# Designing a minibinder for pyruvate carboxylase subunit B

The target is pyruvate carboxylase subunit B from Ignavibacterium.

Target sequence: MNDFVSRIDDKKYSIRFLDDSRLILNGNEYRYSIKKLSSDNYVLTIKDKSFLCTVIENRNSSNEILINGNLQKVIAHTLIADKAEELLKSQSQFHSSGMIVKAPMPGLILKIKKQNGDFVERGETVMILEAMKMENEIRAPISGTLTLNSIKEGTSVEKNTKLFEIK

Starting binder: VFRLRISFRFGDRDYDFEFEVDEPTFVYVEFWIDDNGDVNFEFVYYDEDGRPNAWDFTFRPRRRRR

Co-folded model of the target and the binder:
């Protein structure tokens, strides 16, 4: 998997890595290198220009990076992930059962914060699964209408138990 | 079989998660630590029937009651 999409100031940039020293950016081929200086500091070289990059914040596909001391907010993920995100947003028309959300580990359903038929937004907590003395908030991966299975608070579930669907 | 193991240290605790999907056609995985210091996972895959499935959750340490 070598295709990526980056977003900076709501502008989209297509990136394909050809190998360890070449990439295509918006259809143009460039030579590049990345050298790690420390855990958060890198030197990026493109077109014979070098940039000192310091990763300040790394969360999901959203990053804050200092480039030669200048702060830049960058969103980057694979092209397949970008297409999957678009598909996830519209998947209710693709399958009659919608998107299936499963238990990531065995545990106990402590709380169900939504009701069958509720509209939920992406990232919204639907229920809480207790595992390994931790509370795991199970989120909606897309926005849509929630269909709860017959899972009740206090129910023990196994890994990959279907918890709910979103259409 | 696709298998992914994620191991990391956060605070003074070690975390070790293993995810396994039988014959997926597509797999997407992200994790991050949010502004509250909580670990987040988003794991999306298409199963052998072409249906999208997700594990999407925030991993929170259990608070001690007072």
């Amino acid at each position: 998997m070598n295709d990526f999409v980056s977003r900076i100031d709501d502008k989209k940039y297509s990136i394909r890595f050809l190998d360890d020293s070449r990439l295509i950016l918006n259809g143009n081929e460039y030579r590049y290198s990345i050298k790690k200086l420390s855990s958060d500091n890198y030197v990026l070289t493109i077109k014979d220009k070098s940039f000192l990059c310091t990763v300040i914040e790394n969360r999901n596909s959203s990053n804050e990076i200092l480039i030669n001391g200048n702060l830049q907010k960058v969103i980057a993920h694979t092209l397949i992930a970008d297409k999957a995100e678009e598909l996830l947003k519209s998947q209710s028309q693709f399958h009659s059962s919608g998107m299936i959300v499963k238990a990531p580990m065995p545990g106990l359903i402590l709380k169900i914060k939504k009701q069958n038929g509720d509209f939920v937004e992406r990232g919204e907590t639907v229920m809480i699964l207790e595992a390994m003395k931790m509370e795991n908030e199970i989120r909606a991966p897309i926005s849509g209408t929630l269909t709860l299975n017959s899972i009740k608070e206090g129910t023990s579930v196994e890994k990959n138990t279907k918890l709910f669907e979103i259409k | 079989v696709f298998r992914l193991r994620i191991s990391f240290r956060f605070g003074d605790r070690d975390y070790d998660f293993e995810f396994e999907v039988d014959e997926p056609t597509f797999v997407y995985v992200e994790f991050w630590i949010d502004d509250n210091g909580d670990v987040n996972f988003e794991f999306v895959y298409y199963d052998e029937d072409g249906r999208p499935n997700a594990w999407d959750f925030t991993f929170r340490p259990r608070r001690r009651r007072r």

Every structure and binding outcome described here is computed rather than measured.

## p.Phe31Thr/p.Phe57Arg

The starting binder has no reliable placement on the target, so its contacts are unknown. What happens when Phe31, in its third strand, and Phe57, in its fifth, become polar?

Prediction: The mutant ranks worse, and the start remains the current lead. Placement is still uncertain, so contacts offer no explanation.

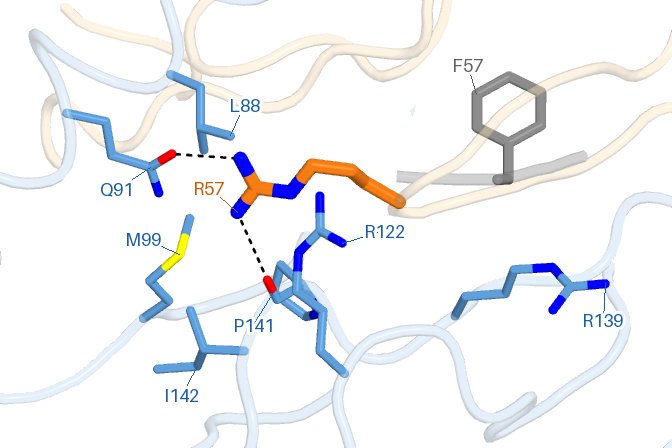
Binder p.Phe57Arg near target Met99, Arg139 and Pro141, with the old binder overlaid on the new pose; old side chains are gray, new ones orange and target residues blue. Here and below, any dashes link polar atoms that lie close in one sampled model; a bond that most other predictions lack is treated as absent in the text.

## p.Trp32Glu/p.Glu42Asp

Binder Trp32 and Glu42, in the third and fourth strands, likewise have no assignable partners. How does the design fare with glutamate at 32 and a shorter acid at 42?

Prediction: The pair is computed to be unfavorable and is dropped. Without a dependable pose, the cause stays unclear.

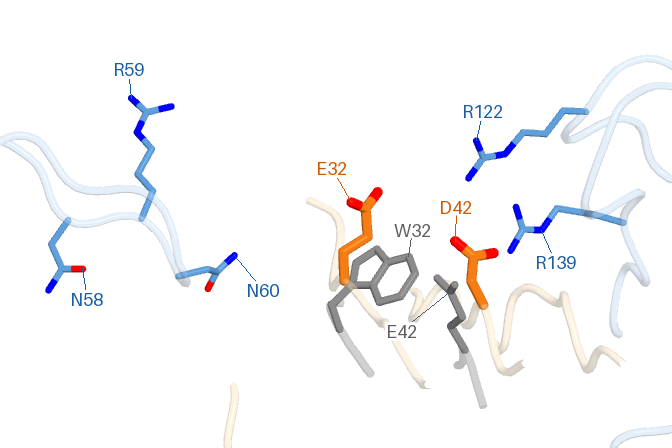
Binder p.Trp32Glu/p.Glu42Asp with target Arg59, Asn60, Arg122 and Arg139.

## p.Arg9Tyr

Arg9 lies in the first strand of the still unplaced binder. What does trading its charge for an aromatic ring do?

Prediction: This mutant is predicted to bind more tightly and becomes the current lead. A pose emerges, although Tyr9 makes no lasting contact with the target. Tyrosine suits β-strands, so it may help by steadying the binder's own sheet.

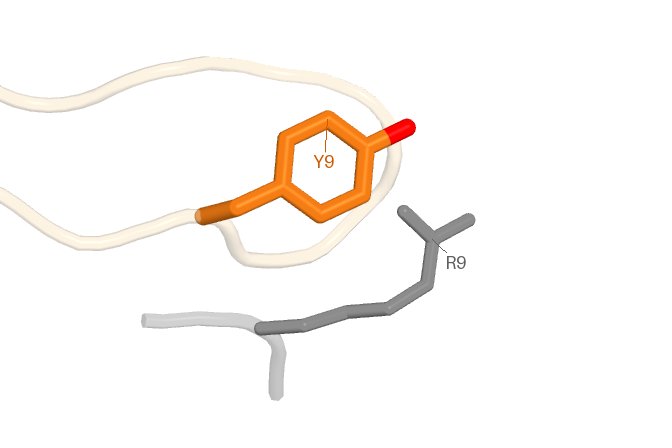
Binder p.Arg9Tyr, with no target residue close enough to draw.

## p.Arg63Lys

Arg63, in the binder's tail, forms a salt bridge with target Glu135. What follows if lysine supplies the positive charge?

Prediction: The ranking is essentially unchanged, and Arg63 stays. Lys63 does not keep the bridge, and binder Pro61 leaves target Met134, while binder Asn40 meets target Arg139. The bridge appears dispensable.

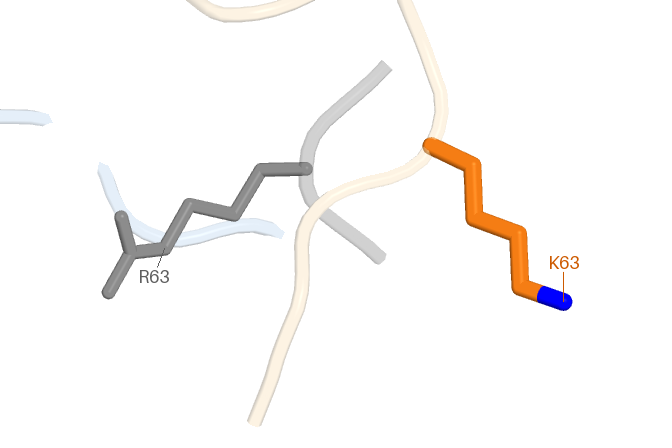
Binder p.Arg63Lys, with the old binder overlaid on the new pose and no target residue in range.

## p.Trp32Arg

Binder Trp32 now rests against target Asn60 and Arg139. How does an arginine fare here?

Prediction: The mutant is expected to be a stronger binder and takes over as the current lead. The pose shifts, binder Arg51 and Asn53 lose contacts with target Ser97, Ile100 and Lys102, and Arg32 sits near the like charge of target Arg139. These contacts do not explain the gain.

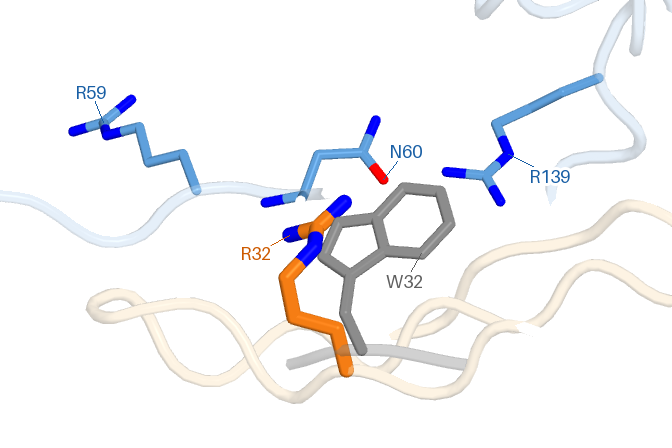
Binder p.Trp32Arg with target Arg59, Asn60 and Arg139.

## p.Arg32Ser/p.Phe57Tyr

Binder Arg32 lies near target Arg139, while binder Phe57 nestles against target Pro104, Met105 and Ile138. What results from a small serine at 32 and an added hydroxyl at 57?

Prediction: Binding is predicted to be far weaker, and neither substitution is kept. The binder can no longer be placed reliably. A hydroxyl may be costly in that nonpolar patch, but losing Arg32 could also contribute.

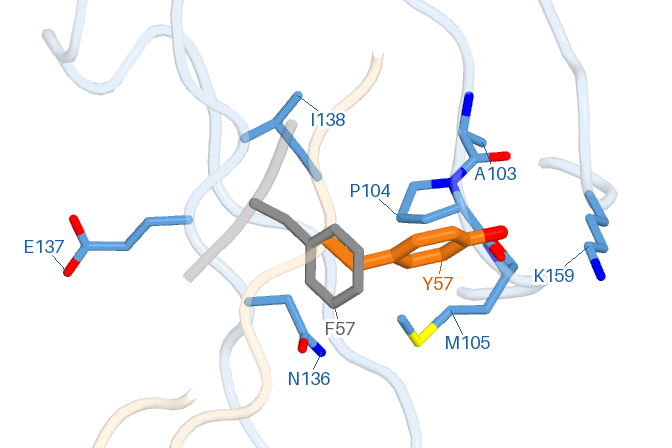
Binder p.Phe57Tyr, overlaid on the earlier design's pose, with target Pro104, Met105 and Ile138.

## p.Tyr15Lys

Tyr15, in the binder's second strand, leans on target Met134. What is the effect of a flexible, charged lysine?

Prediction: The substitution is computed to be unfavorable, so Tyr15 stays. Lys15 finds no regular partner, the pose moves, and binder Phe59 parts from target Asn136. A broad ring probably covers methionine better than lysine can.

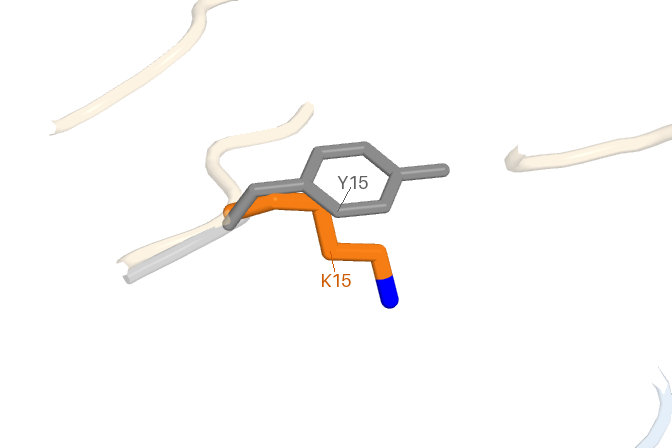
Binder p.Tyr15Lys, with the old binder overlaid on the new pose and no target residue nearby.

## p.Val27Ile/p.Phe57Tyr

Val27, in the binder's third strand, has no consistent target partner, and binder Phe57 contacts target Pro104, Met105 and Ile138. How does tyrosine at 57 fare alongside a larger residue at 27?

Prediction: The mutant ranks far worse and is discarded. The pose again becomes uncertain. Tyr57 is common to both such collapses, making it the likely cause, though it is never tested alone.

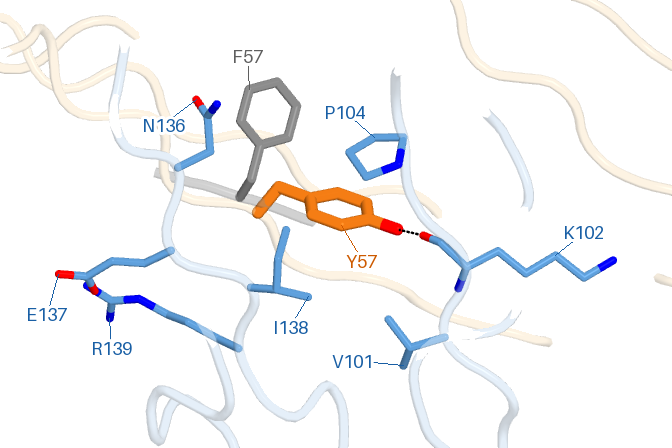
Binder p.Phe57Tyr with target Val101, Pro104 and Ile138.

## p.Asp56Val/p.Phe59Met

In the binder's fifth strand, Asp56 forms a salt bridge and a backbone hydrogen bond with target Arg139 and touches Pro141. Binder Phe59 contacts target Met132, Met134 and Asn136. What happens with aliphatic side chains at both positions?

Prediction: Tighter binding is predicted, and the current lead now carries both substitutions. In a shifted pose, Val56 meets target Ile138 and Met59 retains only Asn136. Binder Phe10 reaches target Met134 and binder Arg13 reaches Lys133, while binder Arg32 and Asn40 move off target Arg139. Valine's preference for strands and its nonpolar contact may outweigh the lost bridge, but neither substitution is isolated.

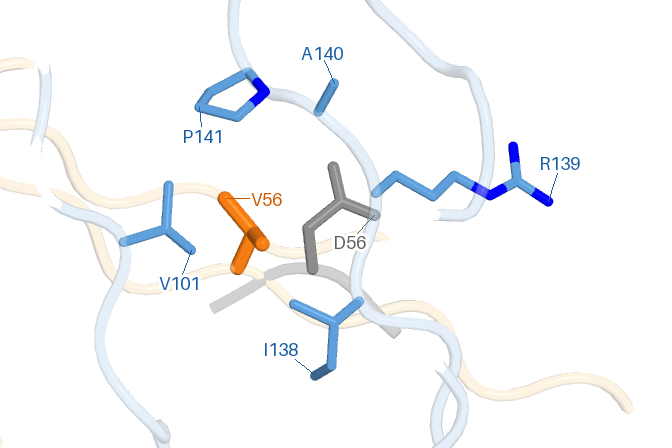
Binder p.Asp56Val with target Ile138, Arg139 and Pro141.

## p.Asp22Glu/p.Trp55Tyr

Binder loop residue Asp22 makes no regular target contact. Trp55, in the binder's fifth strand, lies against target Lys102, Pro104 and Asn160, hydrogen-bonding to the last. What do a longer acid and a smaller ring change?

Prediction: The pair is computed to be about neutral and is not adopted. Glu22 remains unengaged, while Tyr55 preserves tryptophan's contacts and adds target Ala103, suggesting that either ring fits. Elsewhere, binder Asn53 gains a hydrogen bond to target Lys102, and binder Arg13 loses its hold on Met132 and Lys133.

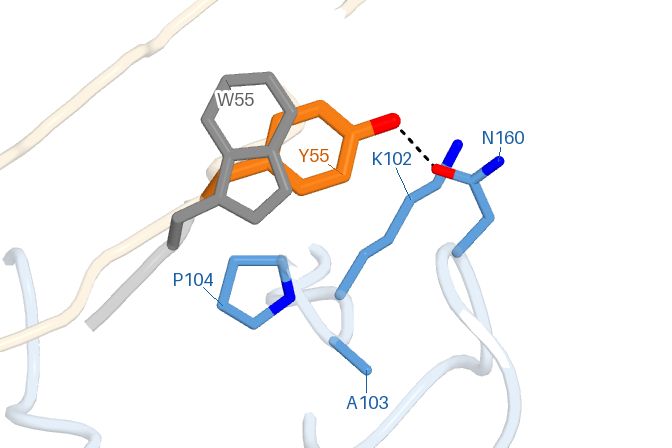
Binder p.Trp55Tyr with target Lys102, Ala103, Pro104 and Asn160.

## p.Ser7Arg/p.Arg13Leu

Ser7, in the binder's first strand, has no stable target partner. Arg13, in its second, hydrogen-bonds to the backbone of target Met132 and lies against the similarly charged Lys133. What if 7 gains a charge and 13 loses one?

Prediction: A weaker binder is expected, so the current lead stands. Neither new side chain engages the target, although binder Val56 gains a backbone hydrogen bond with target Arg139. Leucine's side chain cannot donate a hydrogen bond, which may matter, but Arg7 could share responsibility.

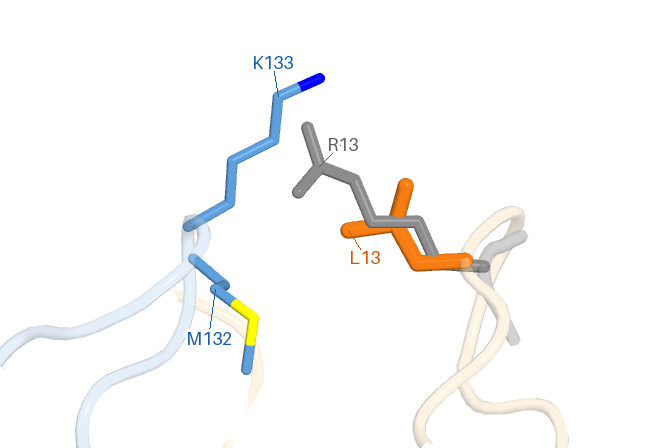
Binder p.Arg13Leu near target Met132 and Lys133, with the old binder overlaid on the new pose.

## p.Ile6Leu

Ile6, in the binder's first strand, has no persistent contact with the target. Does moving its side-chain branch matter?

Prediction: The mutant ranks about level, and Ile6 stays. Leu6 also remains off the interface, where such a conservative swap seems tolerated.

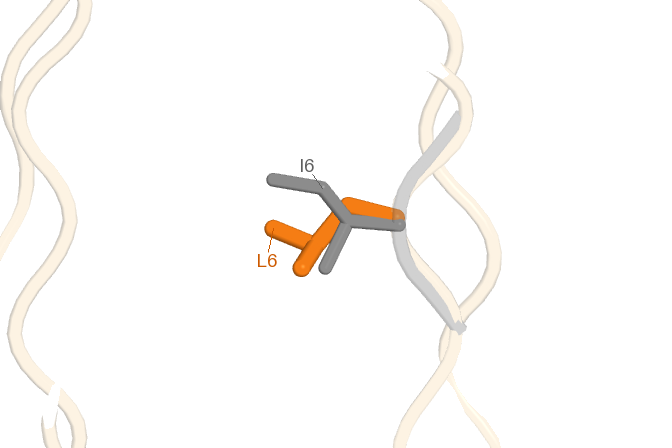
Binder p.Ile6Leu, with the old binder overlaid on the new pose and no target residue in range.

## p.Phe26Leu

Phe26, in the binder's third strand, just grazes Leu87 in a target helix. What does leucine do in its place?

Prediction: This mutant is predicted to bind far more weakly and is set aside. Leu26 has no lasting target contact, and the pose shifts. Binder Phe10 loses target Met134 and binder Arg13 loses Met132, while binder Val27 reaches target Phe94 and binder Asn53 reaches Ile100 and Lys102. So light a contact hardly explains the drop; the ring may support the binder's shape or orientation.

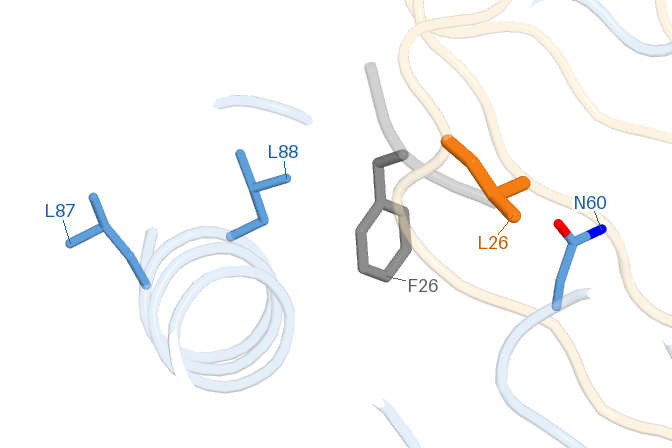
Binder p.Phe26Leu with target Asn60, Leu87 and Leu88.

## p.Tyr15Lys/p.Tyr28Phe

Binder Tyr15 now rests on target Met132, and Tyr28, in the binder's third strand, touches Ala81 in the target helix. How does lysine at 15 combine with removing the hydroxyl at 28?

Prediction: The combination ranks worse and is not carried forward. Lys15 contacts target Met134, and Phe28 meets Thr78 and Ala84. Binder Arg13 loses its hydrogen bond to target Met132, while binder Val56 gains one to Arg139. Given its earlier result alone, Lys15 is the likelier liability.

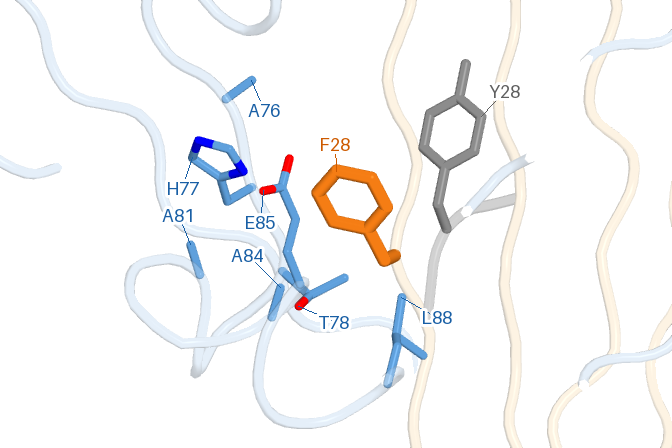
Binder p.Tyr28Phe with target Thr78, Ala81 and Ala84.

## p.Tyr46Leu/p.Trp55Tyr

Tyr46, in the binder's fourth strand, leans on target Leu88, and binder Trp55 contacts target Lys102, Pro104 and Asn160. What comes of shrinking both?

Prediction: The pair is computed to be favorable, and this mutant becomes the current lead. Leu46 settles against target Leu87 and Gln91, while Tyr55 again keeps the Asn160 hydrogen bond and adds Ala103. Binder Gly50 and Arg51 now engage target His95, and Arg51 hydrogen-bonds to Ser97. Since Tyr55 appeared in a neutral pair earlier, Leu46 may be helping the binder sit against the helix, though it is not tested alone.

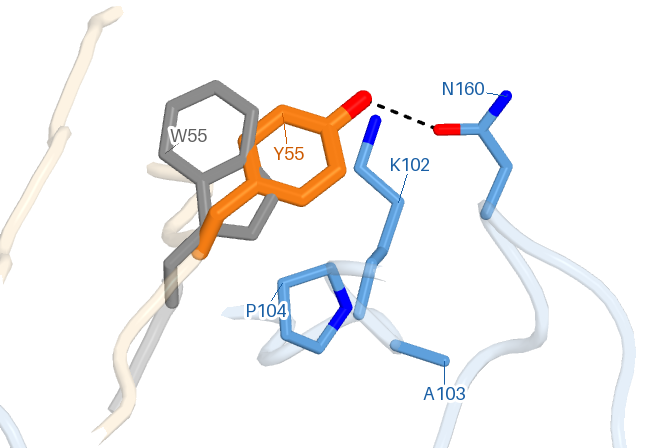
Binder p.Trp55Tyr beside target Lys102, Ala103, Pro104 and Asn160.

## p.Gly11Glu

Gly11, in a binder loop, makes no sustained target contact. What does an acidic side chain do here?

Prediction: Binding is expected to be much the same, and Gly11 remains. Glu11 only brushes target Met134, which offers it no complementary charge. Binder Arg32 gains a hydrogen bond to target Asn60, while binder Arg51 loses one to Ser97.

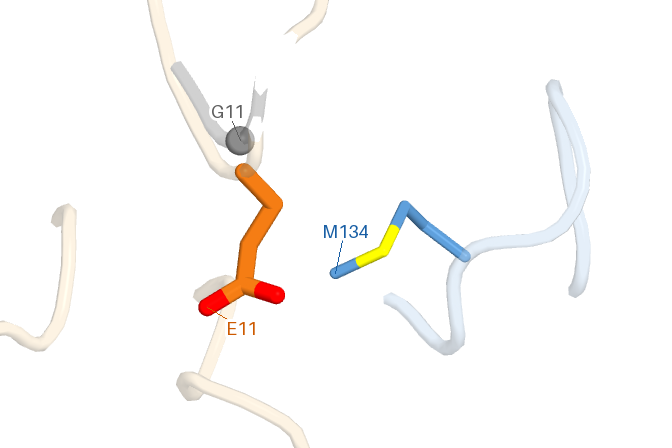
Binder p.Gly11Glu with target Met134.

## p.Tyr28Phe

Binder Tyr28 now lies across target Ile80, Ala81 and Ala84. What does removing its hydroxyl do on its own?

Prediction: The ranking hardly moves, so Tyr28 is retained. Phe28 covers the same nonpolar residues, suggesting that the ring makes the contact. This also supports Lys15 as the liability in the earlier pair.

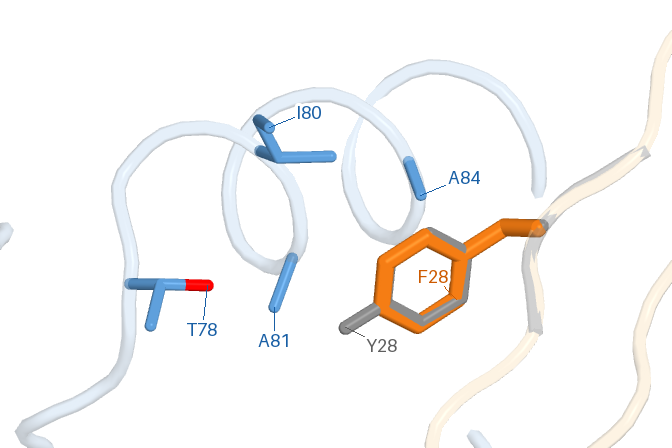
Binder p.Tyr28Phe with target Thr78, Ile80, Ala81 and Ala84.

## p.Asp16Leu

Asp16, in the binder's second strand, has no regular target partner. How does a hydrophobic replacement fare?

Prediction: The substitution is computed to be neutral and is left out. Neighboring Tyr15 gains contact with target Met134, but Leu16 itself makes none, probably because it faces away.

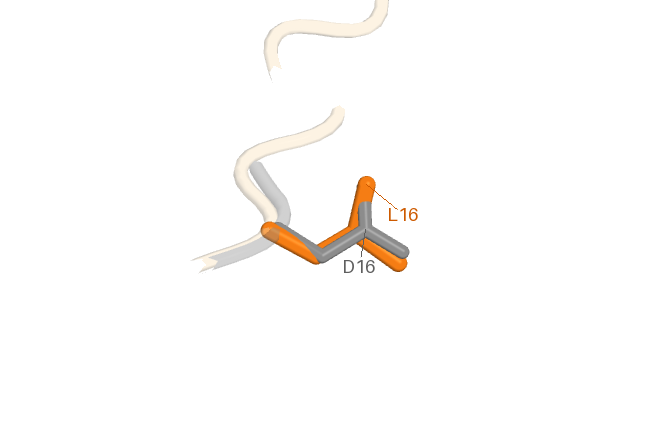
Binder p.Asp16Leu, with no target residue close enough to draw.

## p.Glu30Thr

Glu30, in the binder's third strand, makes glancing contact with target Arg122. What happens with a shorter, uncharged threonine?

Prediction: No real change in binding is predicted, and the current lead holds. Thr30 loses the contact, which apparently contributes little.

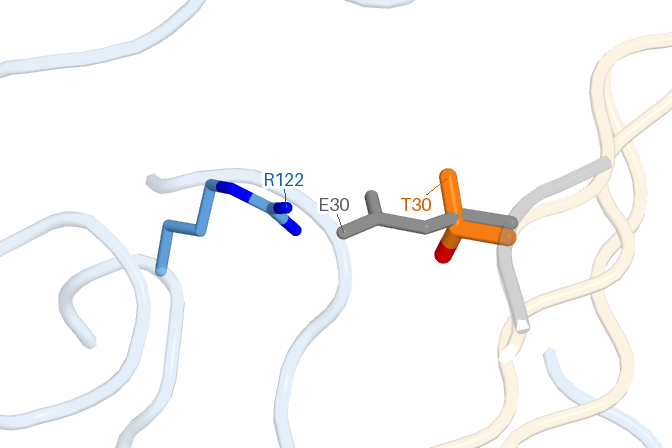
Binder p.Glu30Thr with target Arg122.

## What this target wants from a binder

The best design carries p.Arg9Tyr/p.Trp32Arg/p.Tyr46Leu/p.Trp55Tyr/p.Asp56Val/p.Phe59Met. It ranks far better than the start, and its interface is modelled with confidence.

Final binder: VFRLRISFYFGDRDYDFEFEVDEPTFVYVEFRIDDNGDVNFEFVYLDEDGRPNAYVFTMRPRRRRR

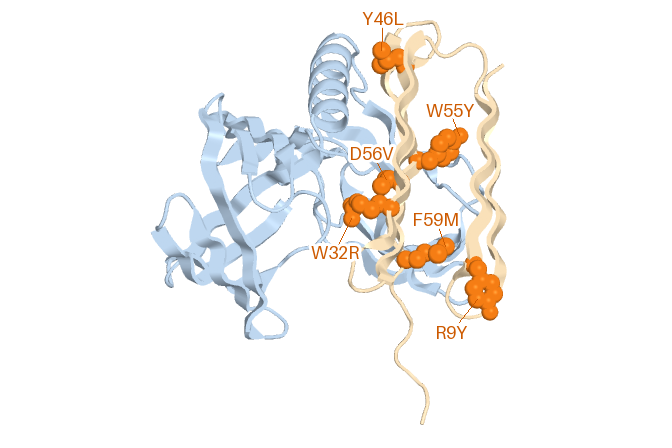
The final complex, with the target pale blue, the binder pale orange and side chains that differ from the start as orange spheres.

The predictions favor a binder whose fifth strand pairs with the target's backbone, through binder Pro52 and Ala54 at target Ile100 and Lys102, and binder Thr58 at Glu137. Along that strand, they favor an aromatic hydrogen-bonding residue at 55 for target Pro104 and Asn160, and phenylalanine at 57 for Pro104 and Met105. Val56 and Met59 are favored as a pair.

Nonpolar side chains flank this strand. Binder Phe10, Tyr15, Phe17 and Phe19 cover target Met134, Met132, Met105 and Pro104. Against the target helix, the models favor phenylalanine at binder position 26, either tyrosine or phenylalanine at 28, and probably leucine at 46.

Polar contacts complete the modelled interface: binder Arg13 with the backbone of target Met132, binder Glu42 with target Arg122, and binder Arg60 with target Glu137, though none is tested alone. Binder Tyr9 and Arg32 are favored without any clear contact to explain why.

The predictions argue against binder Leu26 and Lys15 and, from paired substitutions only, against Tyr57 and Leu13. The substitutions tried at binder positions 6, 11, 16, 30 and 63 make little computed difference.